Designing a minibinder for an Actinomadura membrane protein

A tryptophan, the largest amino acid, marks this binding site, sitting on a target helix near an arginine-bearing loop. The target is a TIGR04222 domain-containing membrane protein from Actinomadura, possibly just one domain of it. All structures and binding effects here are computed by a model, not measured.

Target sequence: MDLYETAYLCGGRDRVALVALVRAAGEGRIAIAPARHRVTAGSPASGAAPDPVEAAVLAALPATGALLGELRRRVARSDAVADVRRGLAAQGLLLGGFRTPRGRRRRAELDPGTPPERVAVLGEPGIADERLRRIFTTPDPDLAAVRWLRRHPVADGRDRGGLYSPSDGGASGYDGGGGGSGSGGGGW

Starting binder: SLSVPEMYRYYRRGFRNRLRDAKNSGDGSERTQQRIDVLEEILRTLQAAYENGTLPRYIAILLEDAQQ

Predicted complex (target, then binder):
């Protein structure tokens, strides 16, 4: 069994999403704001291609990011994760979403040797980096403290007579100068 | 329309006021502590974004947080 099949067998589609998010964060493909849980695309040092589930993470991520819990749910429901489930079913380890007797035996025999395998088998307790483990074990915050901005948007200098669209300045709207440099700090 | 320095001062004031109110609630709950942590992170990141010329982009991201 590969890494994601191990994750699915141990914790279903949610565990696969967890493993991919932890890997993507550790590889710099995503950045996570520790308190707000806003996930944005990162700038990985390696040019290595993302694996299929990491690719699903990046595909599910809007230009302005997403909350960690929402992104995790999107990835868990992705075609890439459905392919992992089908692979386990083809091996006789799952039937109709349930572990078969062979699947239960295979799960019981797992001995994770690598950091990603520990996350696959154990979930959040298997995350080696304590800061990252804390992020994933903490629920997404209530963002009520930010909602006052809906009534007071002044970011793009638009006329006082109307509210501007929050997305007008989104992707690269800062005069072409803002790209990239802010991403080095580990999340917005 | 506001200049970038004026935007920074406006948003900083708004978040500092919310941080003060959260701390003054004094109830010690995990929910209140999480709110404090969010506001402190925002203020720190807002200052960094202002200093490195990315403030408008950061505000756009915060507005997405506000839309949920």
């Amino acid at each position: 069994m590969d890494l994601y099949e191990t994750a699915y067998l141990c914790g279903g589609r949610d565990r696969v999403a967890l493993v991919a998010l932890v890997r993507a964060a550790g590889e710099g493909r995503i950045a996570i704001a520790p308190a707000r849980h806003r996930v944005t695309a990162g700038s990985p040092a390696s040019g290595a291609a993302p694996d299929p589930v990491e690719a699903a993470v990046l595909a599910a991520l809007p230009a302005t990011g997403a909350l960690l819990g929402e992104l995790r749910r999107r990835v868990a429901r992705s075609d890439a994760v459905a392919d992992v489930r089908r692979g386990l079913a083809a091996q006789g380890l799952l039937l109709g979403g349930f572990r078969t007797p062979r699947g239960r035996r295979r799960r019981a025999e797992l001995d994770p040797g690598t950091p990603p395998e520990r996350v696959a088998v154990l979930g959040e307790p298997g995350i080696a980096d304590e800061r990252l483990r804390r992020i994933f074990t903490t629920p997404d915050p209530d963002l009520a403290a930010v909602r006052w901005l809906r009534r007071h948007p002044v970011a793009d200098g638009r006329d006082r007579g109307g509210l501007y669209s929050p997305s007008d300045g989104g992707a690269s709207g800062y005069d072409g100068g803002g790209g990239g440099s802010g991403s080095g700090g580990g999340g917005w | 329309s506001l200049s970038v320095p004026e935007m920074y001062r406006y948003y900083r004031r708004g978040f500092r006021n919310r941080l003060r109110d959260a701390k003054n609630s004094g109830d010690g709950s995990e929910r209140t502590q999480q709110r404090i942590d969010v506001l402190e992170e925002i203020l720190r990141t807002l200052q960094a974004a202002y200093e490195n010329g990315t403030l408008p982009r950061y505000i756009a991201i915060l507005l997405e947080d506000a839309q949920q």

The binder has 68 residues and three helices. Initially, helix 1 lies against target W148 and L149, helix 2 crosses the loop holding target R36, and helix 3 reaches target R38 and V146. Each mutant is made from and compared with the current lead, the best design so far. Residues belong to the binder unless marked as the target's.

1. A66L/Q67R/Q68E alters the binder's C-terminal end, where A66 touches target V146, Q67 target R150, and Q68 target L67 and L143. What happens to binding? Prediction: Decline, and a large one. L66 reaches target L143, V146 and L149, but R67 has no steady partner and E68 only grazes target R147. The binder shifts and loses helix 2 contacts, perhaps because leucine crowds the alanine's place.

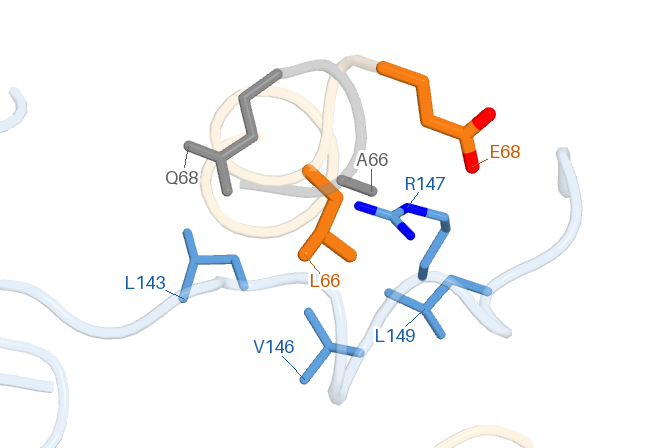
A66L and Q68E near target L143, V146, R147 and L149, with old side chains gray, new ones orange and target residues blue. Dashes in these pictures mark polar contacts in a single prediction; the text goes by what most predictions agree on, which may be fewer bonds.

2. S1D/L39E replaces S1, which has no steady target contact, and L39, which rests on target A145 from helix 2. True or false: this mutant and the current lead bind about equally? Prediction: False; the mutant binds far worse. The model cannot place it reliably. Burying a carboxylate against alanine is a plausible cost, though neither change is tested alone.

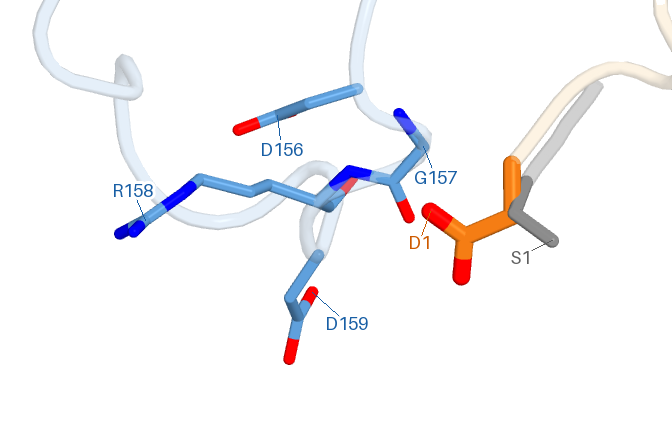
S1D overlaid near target D156, G157, R158 and D159.

3. G14E/F15E/I59V affects G14, which grazes target W148, F15, which lies against target W148 and L149, and I59, which has no steady contact. Does it improve, impair or maintain binding? Prediction: Likely impairs, severely. No dependable binding position emerges. The two glutamates probably suit this hydrophobic patch poorly, since charges are costly to remove from water.

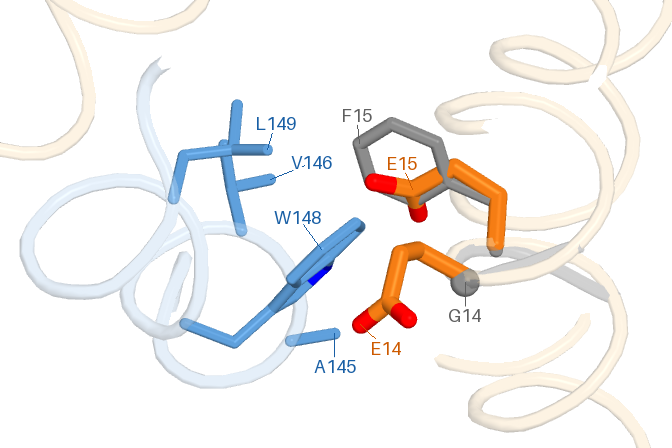
F15E and G14E overlaid near target A145, V146, W148 and L149.

4. Y11R/T54V replaces Y11, which touches target W148, L149 and V154 and hydrogen-bonds to the last one's backbone, and T54, which touches target W188. Does the mutant outperform the current lead? Prediction: No, it underperforms. The binder sits differently, with R11 at target L163 and Y164, and V54 at target R134, T137 and T138. Losing the aromatic ring may unseat helix 1.

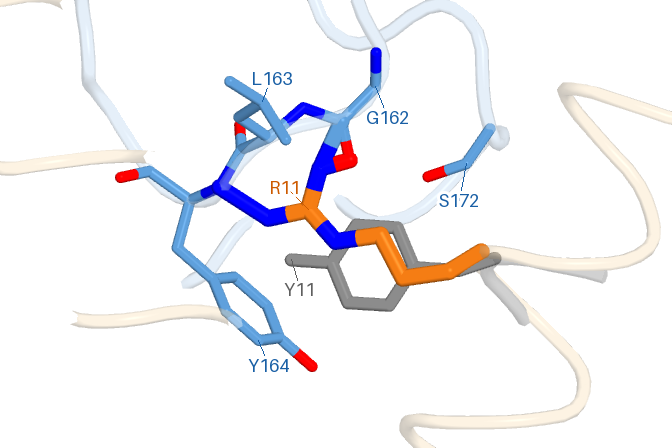
Y11R near target G162, L163, Y164 and S172.

5. Y10H/Q68Y alters Y10, which touches target W148 and V154 and hydrogen-bonds to target H152, and Q68, beside target L67 and L143. What verdict describes the effect on binding? Prediction: Decline, a steep one. The mutant's position is too uncertain to read contacts from. Either the smaller, more polar ring at 10 or the bulkier end residue could be responsible.

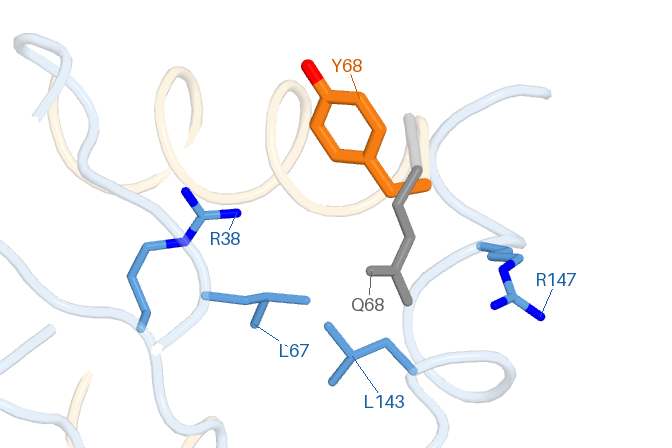
Q68Y overlaid near target R38, L67, L143 and R147.

6. V38I/T45D lies in helix 2, where V38 nestles against target A35, R36 and P141, and T45 touches target W188. Is it true that mutant and current lead bind about equally? Prediction: False; the mutant binds better. I38 keeps valine's partners with one more carbon, and D45 forms a salt bridge with target R36. As the binder shifts away from target W188, Y58 gains a hydrogen bond to target R36 and L62 reaches target L149. Fuller packing and charge pairing may both help. This mutant becomes the current lead.

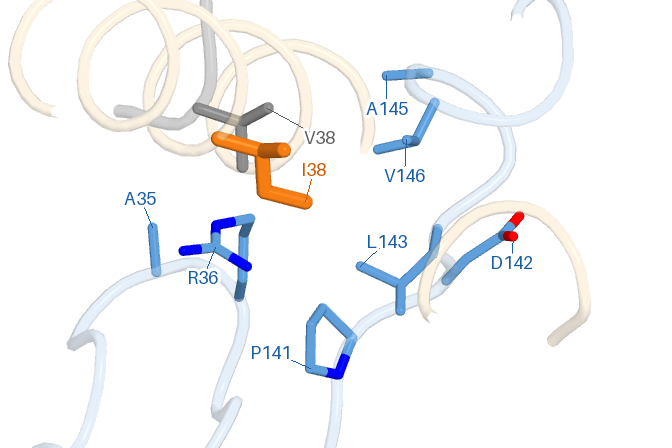
V38I among target A35, R36, P141 and neighboring residues.

7. V4P/Y10F changes V4, which brushes target S181, and removes the hydroxyl from Y10, the hydrogen-bond partner of target H152. Is binding improved, impaired or maintained? Prediction: Likely maintained. P4 has no steady contact, while F10 still touches target H152 and V154. The hydrogen bond appears dispensable, and the current lead stays.

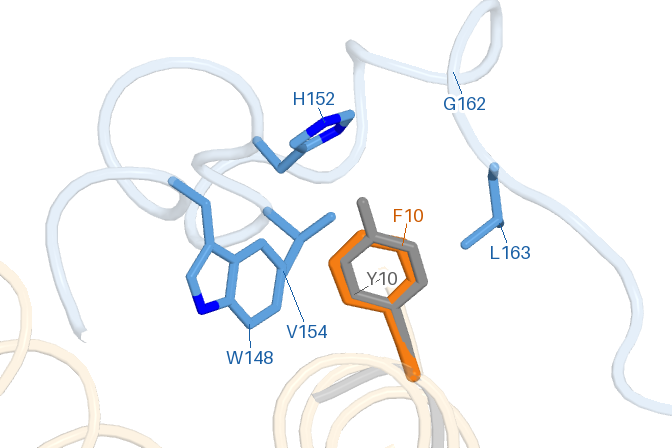
Y10F near target W148, H152 and V154.

8. S3Y/I42Y puts tyrosines in place of S3, which skims target G182, and I42, which leans on target R36. Does this beat the current lead at binding? Prediction: No, it falls far short. Y3 reaches target G157 and R158, and Y42 touches target R36 and V146. However, Y11 loses target W148, F15 loses target L149 and I38 loses target R36. The added bulk may push the binder off its established contacts.

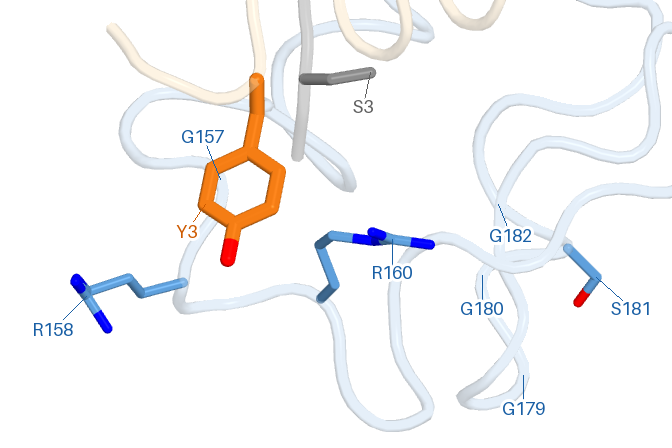
S3Y near target G157, R158, R160 and G182.

9. Y10F/F15L/A60E changes Y10 beside target W148, H152 and V154, F15 against target V146, W148 and L149, and A60, which grazes target T64. How does binding respond? Prediction: Decline, by a wide margin. F10 keeps only target H152, L15 hardly reaches the hydrophobic patch, and E60 has no steady partner. Since mutant 7 tolerates Y10F, suspicion falls on the other changes, especially the loss of the broad ring at 15.

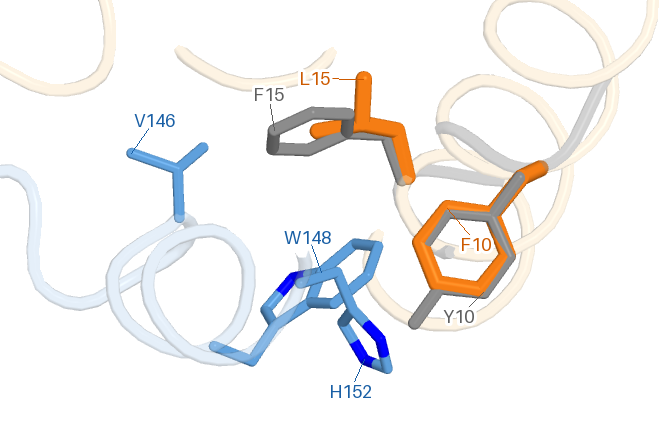
Y10F and F15L near target V146, W148 and H152.

10. R13Q/Q34N/E64D shortens R13, which has no steady contact, Q34, which touches target P141, and E64, which touches target T64. True or false: binding stays about equal to the current lead's? Prediction: False; it is much worse. D64 gains a salt bridge with target R38 and a hydrogen bond to target T64. Yet Q13 and N34 have no steady partners, and D65 loses target V146. New polar bonds apparently fail to offset lost packing.

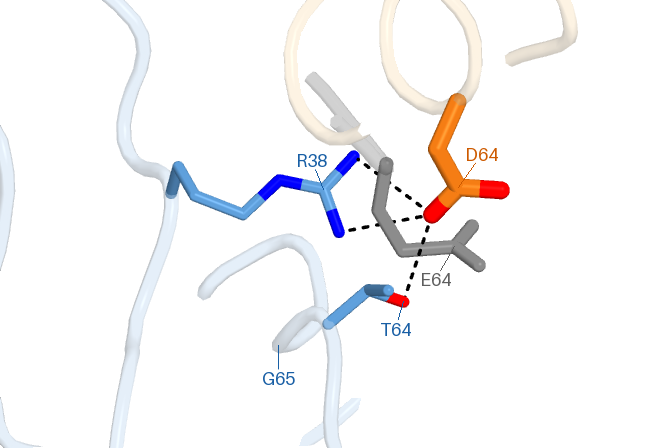
E64D near target R38, T64 and G65.

11. L2M/A60E/E64A replaces L2, against target V154, and two helix 3 residues: A60 grazes target T64, and E64 rests on it. Does this improve, impair or maintain binding? Prediction: Likely improves. M2 has no steady contact, E60 only brushes target T64, and the backbone of A64 hydrogen-bonds to target R38. Alanine may let the helix settle favorably, though no change is isolated. All three carry forward into the current lead. A60E also appears in mutant 9, which further points to F15L there.

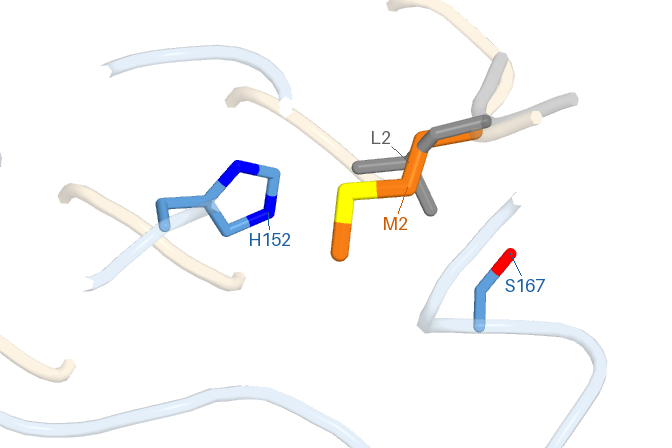
L2M near target H152 and S167.

12. I38L/A64S alters I38, against target A35, R36 and P141, and A64, whose backbone bonds to target R38. Does the mutant outperform the current lead? Prediction: No, it underperforms badly. L38 loses target A35, S64 has no steady contact, and E41 loses its salt bridge to target R36. Leucine branches farther from the backbone than valine or isoleucine and may fit less well, while serine favors helices less than alanine.

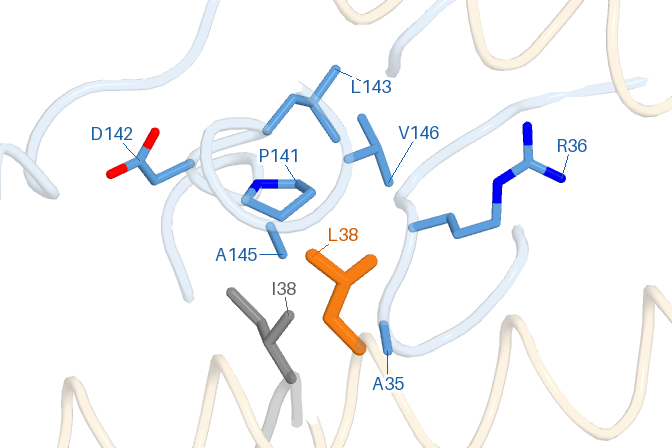
I38L among target A35, R36, P141 and neighboring residues.

13. R35A/L63Q replaces R35, which touches target A145, and L63, which touches target L149. What is the effect on binding? Prediction: None, roughly speaking. A35 has no steady contact, and Q63 skims target L149 and H152 through A155. F15 and L62 also lose some packing, so the contacts do not explain the tie. The current lead stays.

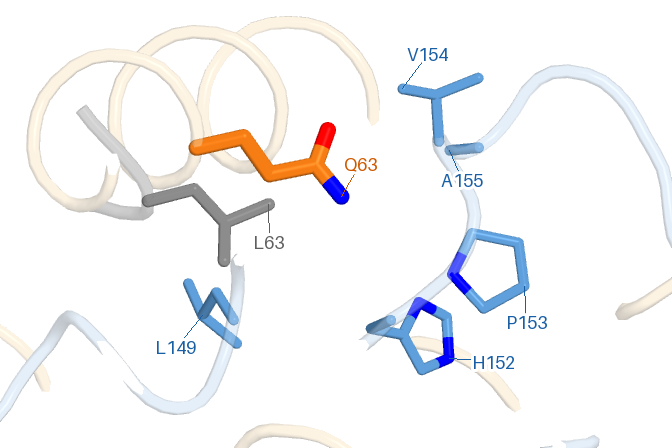
L63Q near target L149, H152, P153, V154 and A155.

14. R18I/I42R removes the arginine lying along target W148 and puts one in place of I42, against target R36. True or false: the two designs bind about equally? Prediction: False; the mutant binds far worse. The model finds no trustworthy arrangement. R42 would bring like charges together, and I18 lacks arginine's reach toward the tryptophan, so either could be the cause.

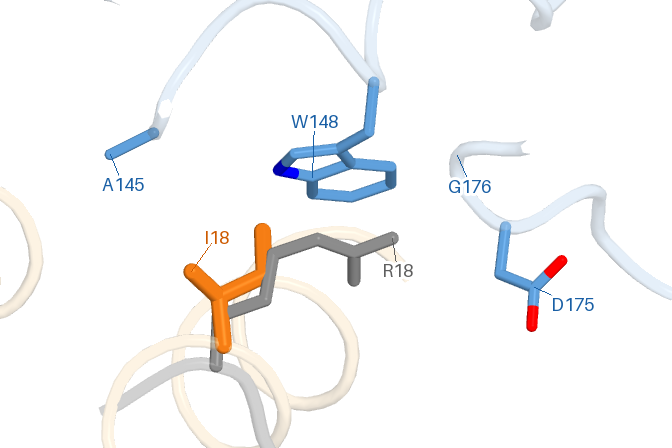
R18I overlaid near target A145, W148, D175 and G176.

15. Y10F/R35A/L63Q combines earlier changes at Y10, now touching target W148 and H152, R35 at target A145, and L63 at target L149. Will binding improve, suffer or hold? Prediction: Likely holds. F10 touches target H152 and V154, while A35 and Q63 keep only glancing contacts. Y11 loses target W148, but the agreement with mutants 7 and 13 suggests these changes are tolerated together. None is carried forward.

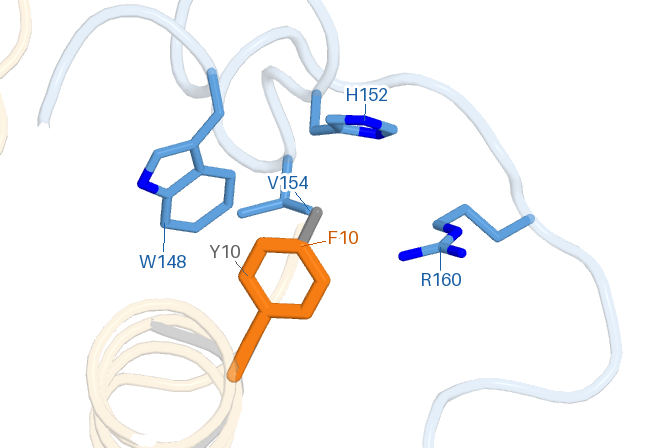
Y10F near target W148, H152, V154 and R160.

16. L39M/E41A changes L39, on target A145, and E41, which touches target A33, hydrogen-bonds to the backbone of target A35 and R36, and pairs with the arginine's charge. Does it bind better than the current lead? Prediction: No, it binds worse. M39 keeps leucine's contact, but A41 merely brushes target A35. D45 and Y58 also lose their bonds to target R36, suggesting that E41 organizes this polar network.

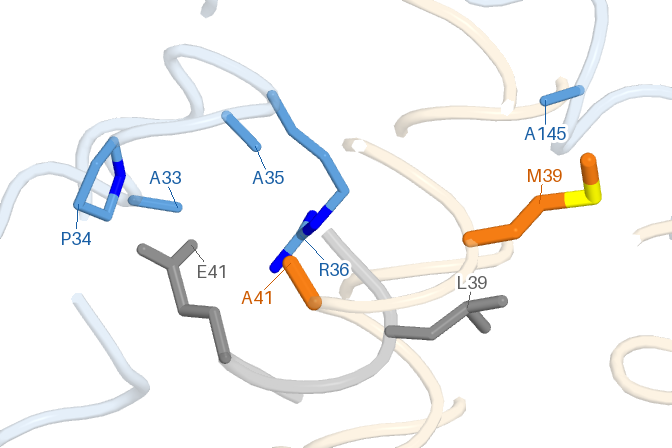
E41A and L39M near target A33, P34, A35, R36 and A145.

17. R18H/R35L/D45P replaces R18 at target W148, R35 at target A145, and D45, salt-bridged to target R36. Which verdict sums up the effect on binding? Prediction: Decline, a sharp one. H18 hydrogen-bonds to target W148, but Y10 and Y11 lose that residue, L35 only grazes target A145, and R31 loses its salt bridge to target D142. P45 has no steady contact; proline removes the charge and may distort helix 2.

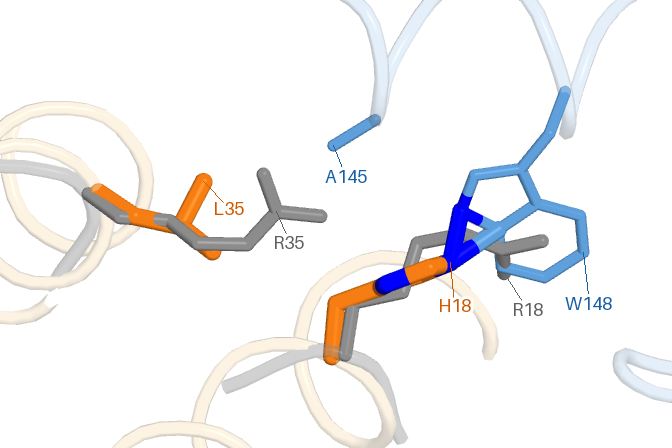
R18H and R35L near target A145 and W148.

18. D65E/A66D alters D65, which forms salt bridges with target R36 and R38, and A66, which touches target V146 and bonds through its backbone to target R150. Is it true that binding matches the current lead's? Prediction: False; the mutant binds far worse. E65 keeps only the bridge to target R36, D66 turns to target R147, and Y10 and Y11 lose target W148. Glutamate may be too long to pair with both arginines, and aspartate may be too polar beside the valine.

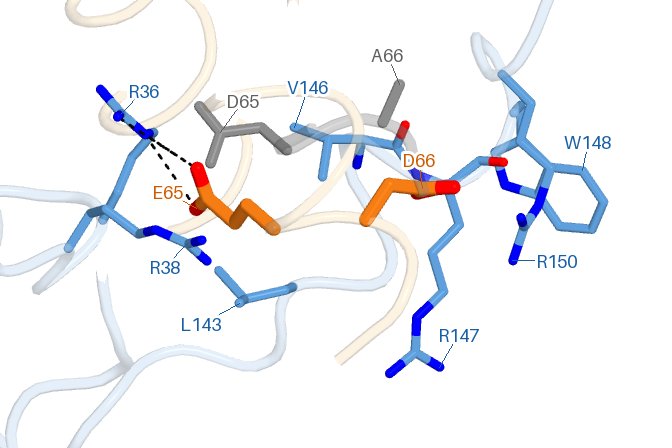
D65E and A66D near target R36, R38, V146, R147 and R150.

The best design overall is mutant 11, carrying L2M/V38I/T45D/A60E/E64A. It is predicted to bind far better than the starting binder, with a confidently modelled interface.

Final binder: SMSVPEMYRYYRRGFRNRLRDAKNSGDGSERTQQRIDILEEILRDLQAAYENGTLPRYIEILLADAQQ

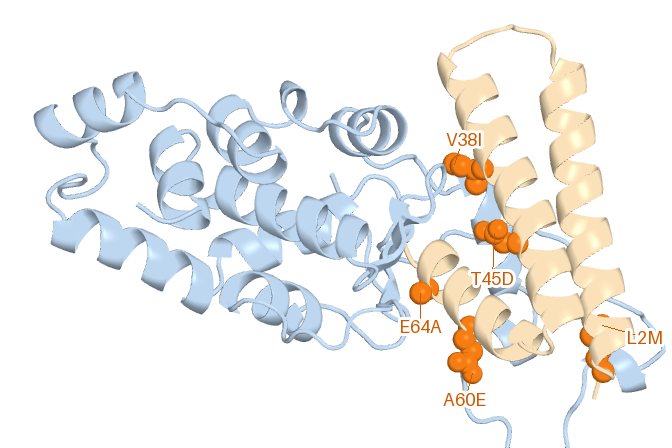
The final complex, with the target pale blue, the binder pale orange and side chains that differ from the start as orange spheres.

What does this target want? The predictions favor acidic and polar partners around target R36: E41, D45, Y58 and D65, whose short side chain also pairs with target R38. They favor hydrophobic packing beside that network, with isoleucine at 38 and 42 and leucine at 39. Around target V146, W148 and L149, they favor aromatic rings at 11 and 15, supported by R18 and L62. Alanine suits positions 64 and 66, while position 10 accepts tyrosine or phenylalanine, and 35 and 63 tolerate alanine and glutamine.

The predictions argue against charges at 11, 15, 39 or 66, arginine or tyrosine at 42, proline at 45, and removing the carboxylate at 41. Because every mutant combines changes, these assignments remain inferences. Across the modelled mutants, a new contact seldom pays when it pulls the binder off the tryptophan patch or the arginine loop.